Nanobody variants against the Thermococcus toxin RelE

The target is the addiction module toxin RelE from Thermococcus: MSFRVIIGKNAEKGIRNLPPAHLNRFAELVEALKINPVPVESFDVKKMRGSDRAYRVRLGSYRVLYTVHWDEDTVVILKVEPRERAYR

The starting binder is a 123-residue nanobody: EVQLVESGGGLVKPGGSLRLSCAASGRTSSIWLMAWFRQAPGKEREFVSAINWFGKTEYADSVKGRFTISRDNAKNSLYLQMNSLRAEDTAVYYCAADRDAVPSKKPRDYDYWGQGTLVTVSS

This is the structural model for those sequences.
């Protein structure tokens, strides 16, 4: 069974503003999410605390936030944004 | 709201070529998937080809190697280069679009449709 991958309104600008290498990796993520919404073998995926359906994926200096709606076979990309780095 | 307008249809002899275009307007930032479908008289609308914003393509087996889909994201335009045309390619060709990023061969998965452009392949 395959999943739909819907781009949420709040993710559109972030995706279009990705550098070329990160954009290519994001496109690969879309293909992976179609098959497996938690593609831990190919991507650095973590489930978000306090949510039953939200995940984040690290793409180098960017992160992708998404939700999985298992009962509708649908992934919704919520946000794509730069990762912040903390200096100690 | 999104509007799609096809152009480039016409009459061509077997073995010939045509290039179809589709211009999108309106709220085009929500369009991540674009596709061509076609409908011959008395038949169901069938999938021809799709392309997403990232360049991932799909083709119906009957057109692979003869048709090439492309899009210009800056112009919000979709194209179909049709080569080695055959009589069975005669149909009304429709541009379709959706916010899903994954190509689909199912007409019901597309929210936006053009009015169609007629392609006739005949001696």
């Amino acid at each position: 069974m395959s999943f739909r991958v819907i781009i949420g309104k709040n993710a559109e600008k972030g995706i279009r503003n990705l550098p070329p290498a990160h954009l290519n990796r994001f496109a690969e993520l879309v293909e992976a999410l179609k098959i497996n919404p938690v593609p831990v073998e190919s991507f650095d995926v973590k489930k978000m605390r306090g949510s039953d359906r939200a995940y984040r994926v690290r793409l180098g200096s960017y992160r992708v936030l998404y939700t999985v709606h298992w009962d509708e076979d649908t992934v919704v990309i919520l946000k794509v944004e730069p990762r912040e780095r903390a200096y100690r | 709201e999104v509007q799609l307008v096809e152009s480039g249809g016409g009459l061509v002899k077997p073995g010939g070529s045509l290039r179809l275009s589709c211009a999108a307007s309106g709220r085009t930032s929500s369009i991540w998937l674009m596709a061509w479908f076609r409908q011959a008289p008395g038949k169901e609308r069938e999938f021809v080809s799709a392309i997403n914003w990232f360049g991932k393509t799909e083709y119906a087996d009957s057109v692979k190697g003869r048709f090439t889909i492309s899009r210009d994201n800056a112009k919000n335009s979709l194209y179909l280069q049709m080569n080695s045309l055959r009589a069975e390619d005669t149909a009304v060709y429709y541009c379709a679009a959706d916010r899903d990023a994954v190509p689909s061969k199912k007409p019901r998965d597309y929210d936006y449709w053009g009015q169609g452009t007629l392609v006739t392949v005949s001696s």

Residues are numbered sequentially along each chain, without an antibody numbering scheme. The site on the target combines a strand, R4 to I7, with a helical surface that includes K9, E12, I15, R16, L23, F26, A27, V30, E31 and K34. At the start, the nanobody's CDR1 and CDR2 loops lie mainly against the helices, while CDR3 runs along the strand. All structures and effects on binding described here are inferred by computation, and none is measured. Each design is compared with its parent, the best design up to that point.

What happens when S30->H in CDR1 is combined with R99->K in CDR3? S30 only grazes target E12, and R99 brushes target V5, I6 and I7. The design scores far below the parent. No reliable binding pose emerges, and the loss cannot be assigned to either edit alone.

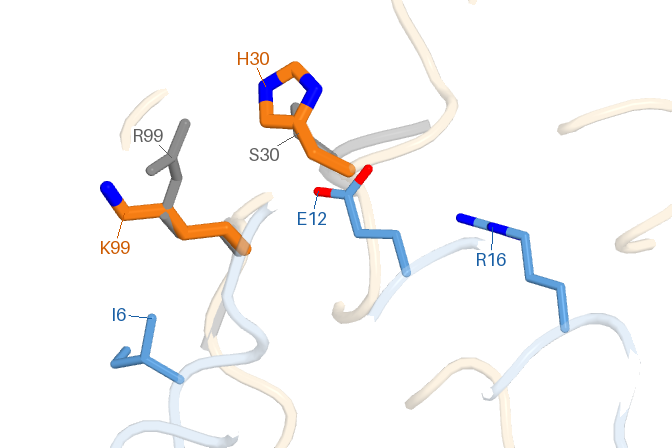
The edits S30->H and R99->K are shown with old side chains in gray, new ones in orange, and target I6, E12 and R16 in blue. Each close-up shows one of several predicted models, with close polar atoms joined by dashes; some don't hold up in repeat predictions, and the text doesn't count them.

How does W53->Y in CDR2 fare together with K105->P in CDR3? W53 rests against target R16 and L23, while K105 has no lasting target contact. The pair is predicted to be helpful, and this design becomes the parent. Y53 keeps only the contact with R16, and P105 makes no steady contact. The smaller ring may fit better, or proline may stiffen CDR3, but the two effects are not separated.

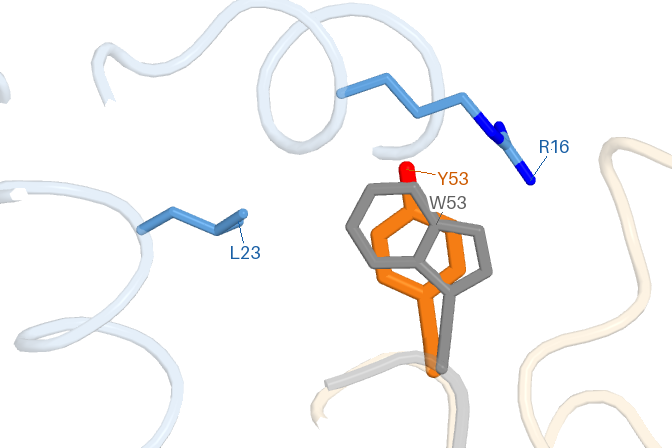
The edit W53->Y is shown with target R16 and L23.

What if W32->F and Y53->F are made together? W32 in CDR1 lies against target I7, E12, I15 and R16, and Y53 against R16. This design scores below the parent. F32 keeps the same partners, and F53 adds target L23. Binder T28 and I31 gain backbone hydrogen bonds to target R16, and binder R99 gains a bond to the backbone of target I7, while binder D100 stops packing against target R4. These mostly added contacts do not explain the decline or single out either edit.

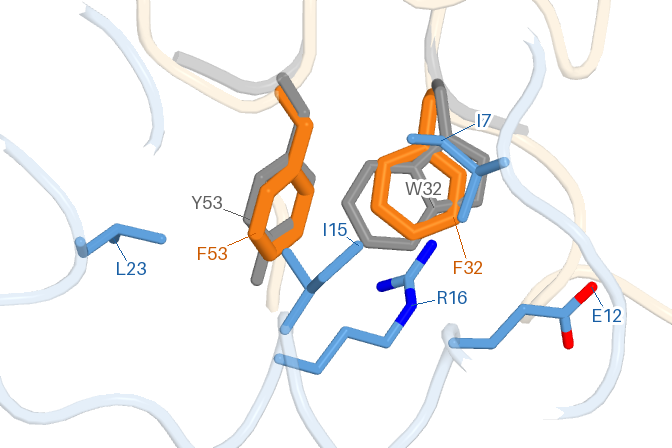
The edits W32->F and Y53->F are shown with target I7, E12, I15, R16 and L23.

What does R99->N do? In the current parent, the backbone of R99 forms a hydrogen bond with that of target I7. The edit is predicted to be very harmful, leaving the complex without a dependable pose. Asparagine could make the same backbone bond, so arginine's length or charge may matter in a way that this contact does not show.

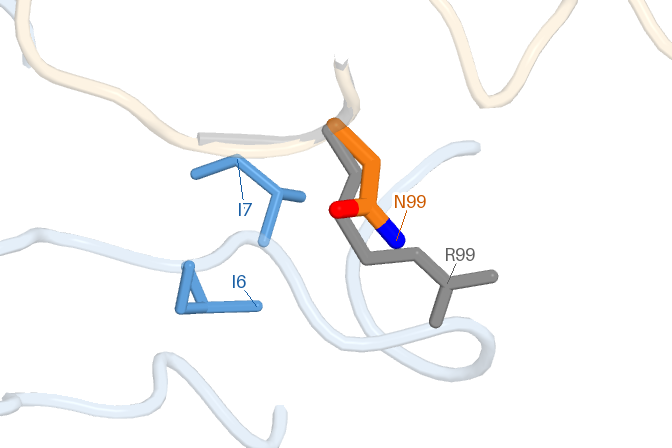
The edit R99->N is laid onto the parent's pose beside target I6 and I7.

How does CDR3 respond to V102->L? V102 sits against target V5 and K34. The design scores far below the parent and cannot be placed on the target with confidence. Both side chains are hydrophobic, which suggests that valine's shorter, beta-branched shape is what suits this spot.

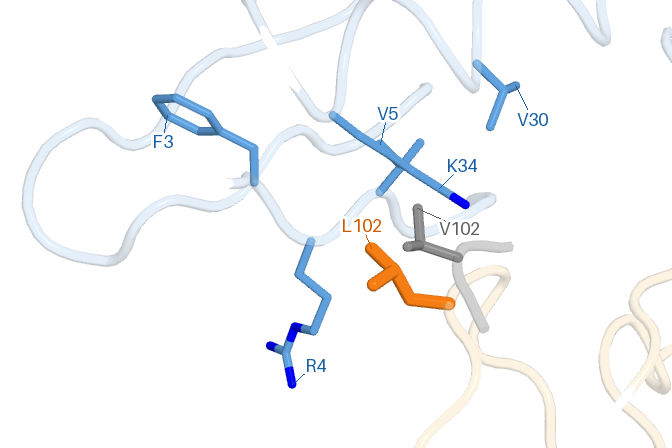
The edit V102->L is shown with target F3, R4, V5, V30 and K34.

What follows from F54->W in CDR2? F54 nestles among target I15, L23, F26 and A27, a hydrophobic patch on the helices. The change is predicted to be very harmful. No convincing pose is found, possibly because the larger indole ring cannot fit where the phenyl ring does.

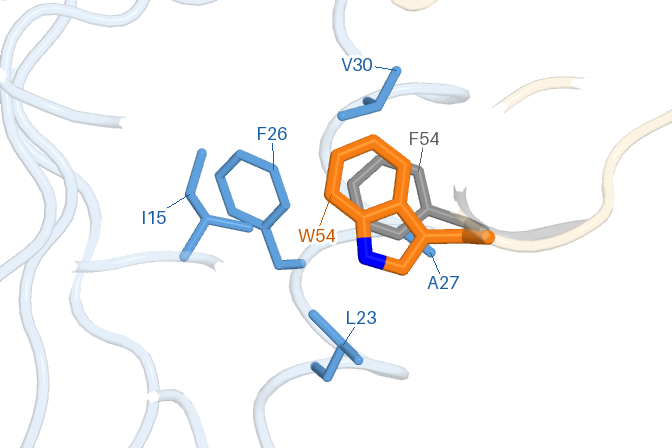
The edit F54->W is laid onto the parent's pose among target I15, L23, F26, A27 and V30.

How does S30->R compare with the parent? S30 makes only glancing contact with target E12 and R16. The design scores below the parent. R30 merely brushes E12 and forms no salt bridge, while binder R27 loses both its packing against target K9 and its salt bridge with E12. A second arginine nearby may unsettle the one already serving this site.

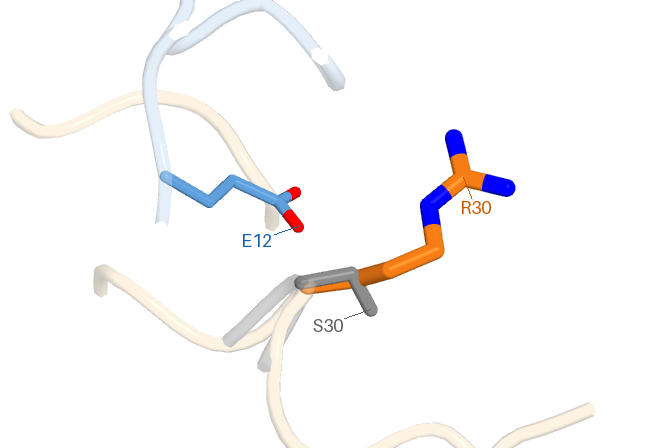
The edit S30->R is shown with target E12.

What is the effect of R27->Y in CDR1? R27 pairs with the negative charge of target E12 and lies against target K9, despite their like charges. This design falls far below the parent, and its binding pose is uncertain. Tyrosine cannot supply the salt bridge, which is probably worth more than relief from the repulsion with K9.

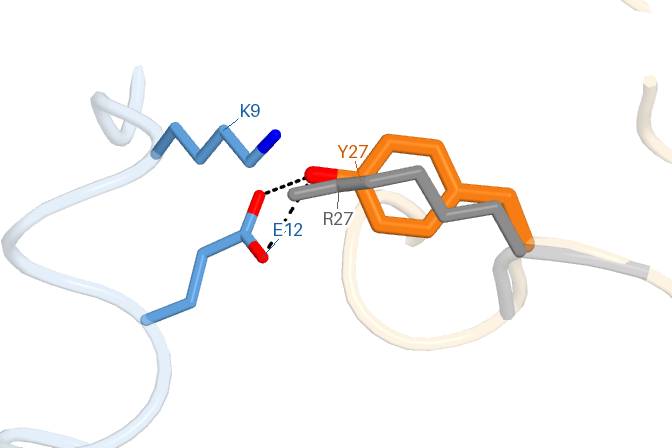
The edit R27->Y is shown with target K9 and E12.

What comes of Y53->P? The tyrosine rests on target R16. Proline is predicted to be very harmful here, and no trustworthy pose results. It removes the aromatic surface and restricts the backbone, so it may also distort CDR2 next to binder F54.

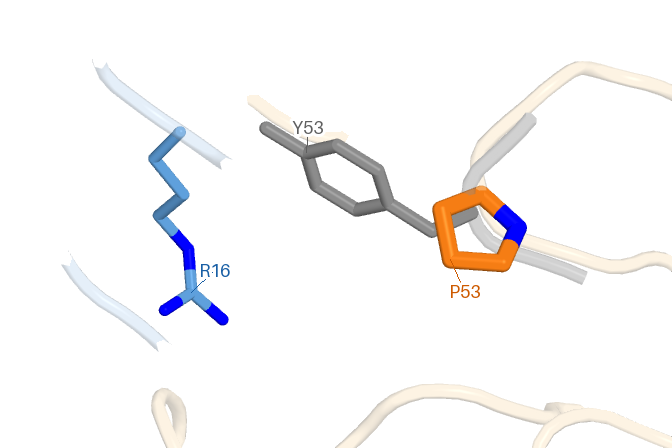
The edit Y53->P is laid onto the parent's pose beside target R16.

How do S29->Q and F54->K fare as a pair? S29 forms a hydrogen bond with target E12 and, through its backbone, another with target R16. F54 covers target I15, L23, F26 and A27. The design scores far below the parent, with no reliable pose to inspect. A charge in that hydrophobic patch is likely to be costly, though the longer side chain at binder position 29 could also contribute.

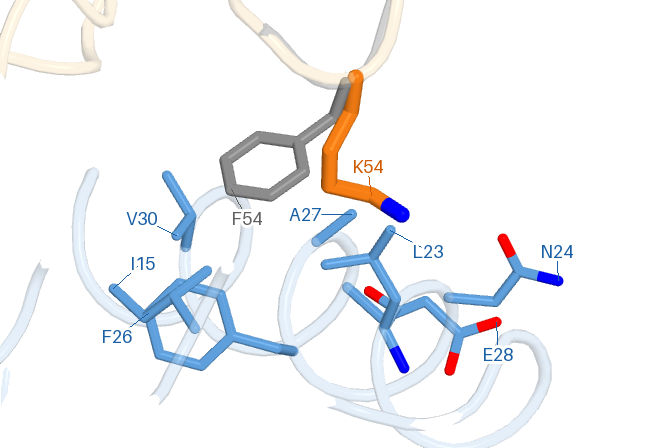
The edit F54->K is laid onto the parent's pose near target residues including I15, L23, F26 and A27.

What happens with Y53->D? The ring being replaced lies against the positively charged target R16. The edit is predicted to be very harmful. Although the charges would be complementary, no clear pose forms, suggesting that a short acid is a poor substitute for a broad ring.

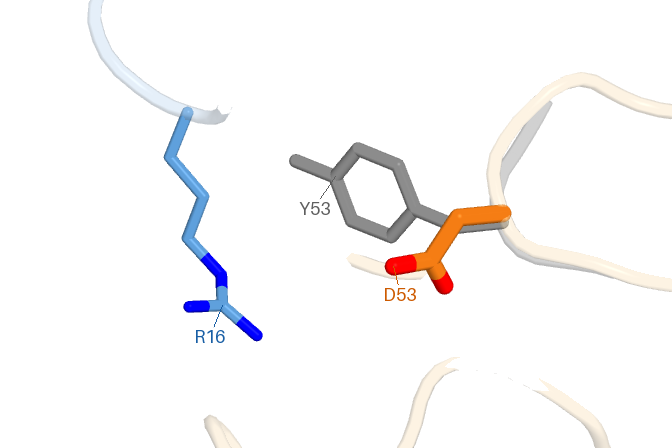
The edit Y53->D is laid onto the parent's pose beside target R16.

What does D111->A do in CDR3? D111 has no steady contact with the target. This design scores above the parent and takes its place. A111 makes no steady contact either, but binder R99 now packs against target I7, adds a hydrogen bond to its backbone and forms a salt bridge with target E12. Binder R27 loses its packing against target K9. The effect seems indirect: removing the acid may free R99 to turn toward the target.

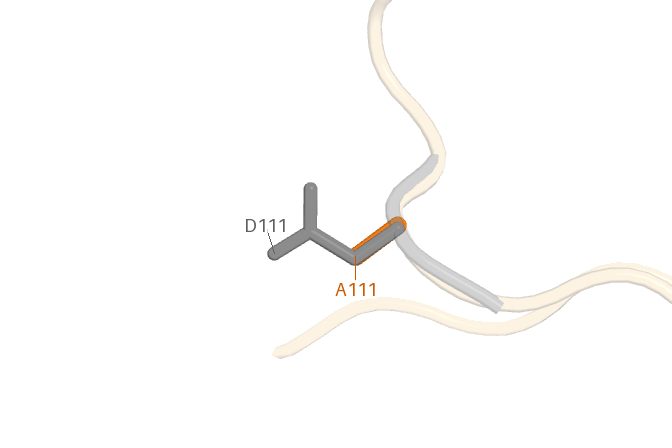
The edit D111->A is shown, with no target residue near enough to be drawn.

How does D100->N fare? D100 lies against target R4 and I6, forms a salt bridge with R4 and makes a hydrogen bond to the backbone of target V5. The edit is predicted to be helpful and is carried forward. N100 keeps the packing and the hydrogen bond but gives up the salt bridge. A neutral amide may be easier to bury against the strand, and it can donate hydrogen bonds as well as accept them.

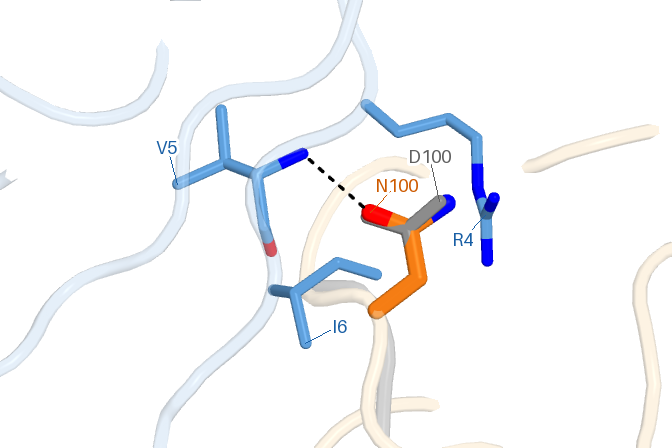
The edit D100->N is shown with target R4, V5 and I6.

What results from S30->D? In this parent, S30 just grazes target E12. The design scores below the parent. D30 puts a negative charge close to that of E12, so repulsion is a likely cause. Since arginine also fares worse than serine, a small neutral residue seems to suit this position.

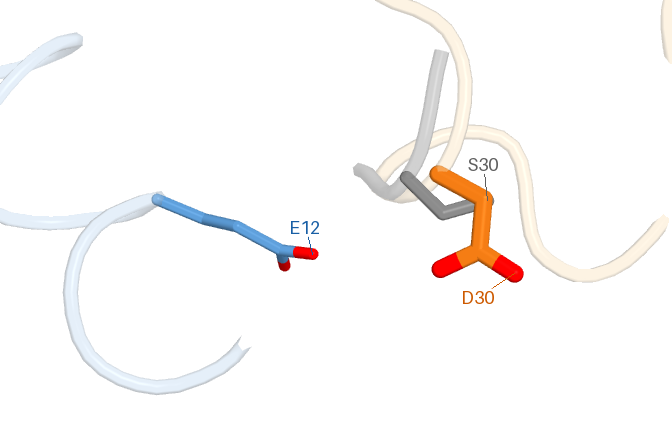
The edit S30->D is shown with target E12.

How does Y53->D behave in a parent that carries A111 and N100? Y53 still leans on target R16. The design scores far below this parent too. This time there is a pose to examine: D53 forms a salt bridge with R16, and binder I31 gains a backbone hydrogen bond to the same residue, while binder K56 loses its packing against target E31. The new charge pair apparently fails to make up for the lost packing.

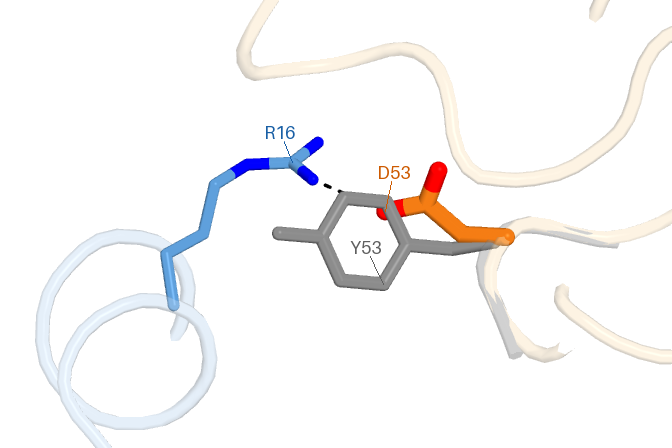
The edit Y53->D is shown with target R16.

What is the effect of A101->L? A101 touches target I7 and shares a backbone hydrogen bond with target V5. Leucine is predicted to be harmful. It keeps both contacts and reaches target V30, but binder F54 loses contact with target I15. The extra bulk may nudge F54 out of its best position.

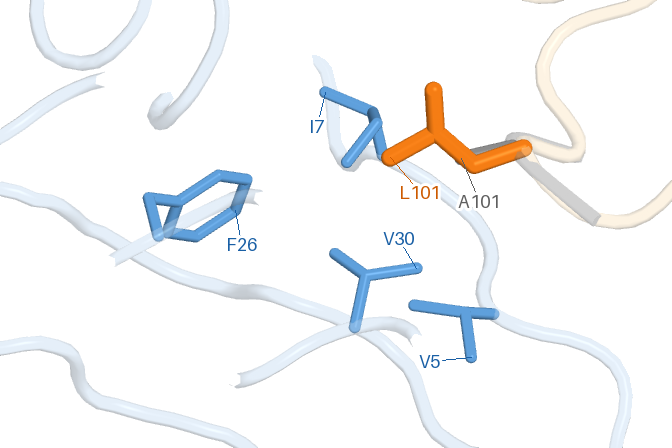
The edit A101->L is shown with target V5, I7, F26 and V30.

The best design overall carries W53->Y, D100->N, K105->P and D111->A. It scores far above the start, and its interface is predicted with confidence.

Its sequence is: EVQLVESGGGLVKPGGSLRLSCAASGRTSSIWLMAWFRQAPGKEREFVSAINYFGKTEYADSVKGRFTISRDNAKNSLYLQMNSLRAEDTAVYYCAADRNAVPSPKPRDYAYWGQGTLVTVSS

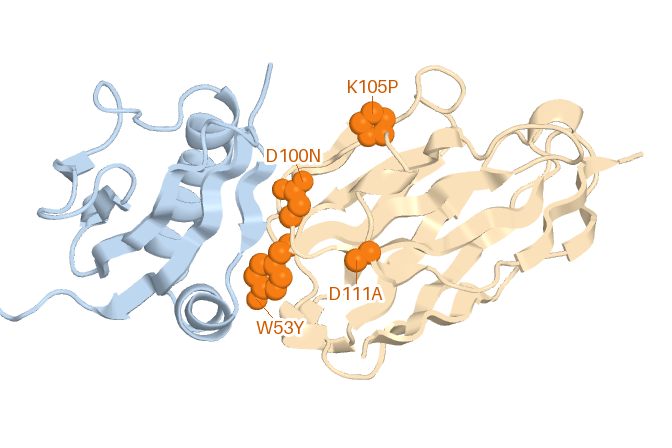
The whole final complex is shown with the target in pale blue, the binder in pale orange and the side chains that differ from the start as orange spheres.

Against this target, the predictions favor aromatic side chains on the helices and a close backbone fit along the strand. Binder W32 spans target I7, E12, I15 and R16, binder Y53 rests on R16, and binder F54 fills the hydrophobic patch. Target E12 takes salt bridges from binder R27 and R99 and a hydrogen bond from binder S29. Along the strand, the preferred CDR3 has arginine at 99, a neutral amide at 100 and compact hydrophobic residues at 101 and 102, with alanine favored over aspartate at 111, outside the interface.

The predictions argue against extra bulk at binder positions 54, 101 and 102, a charge of either sign at 30, proline or aspartate at 53, and giving up the arginines at 27 and 99. They reward side chains that fit without disturbing their neighbors, and an added salt bridge or contact does not by itself mean stronger predicted binding.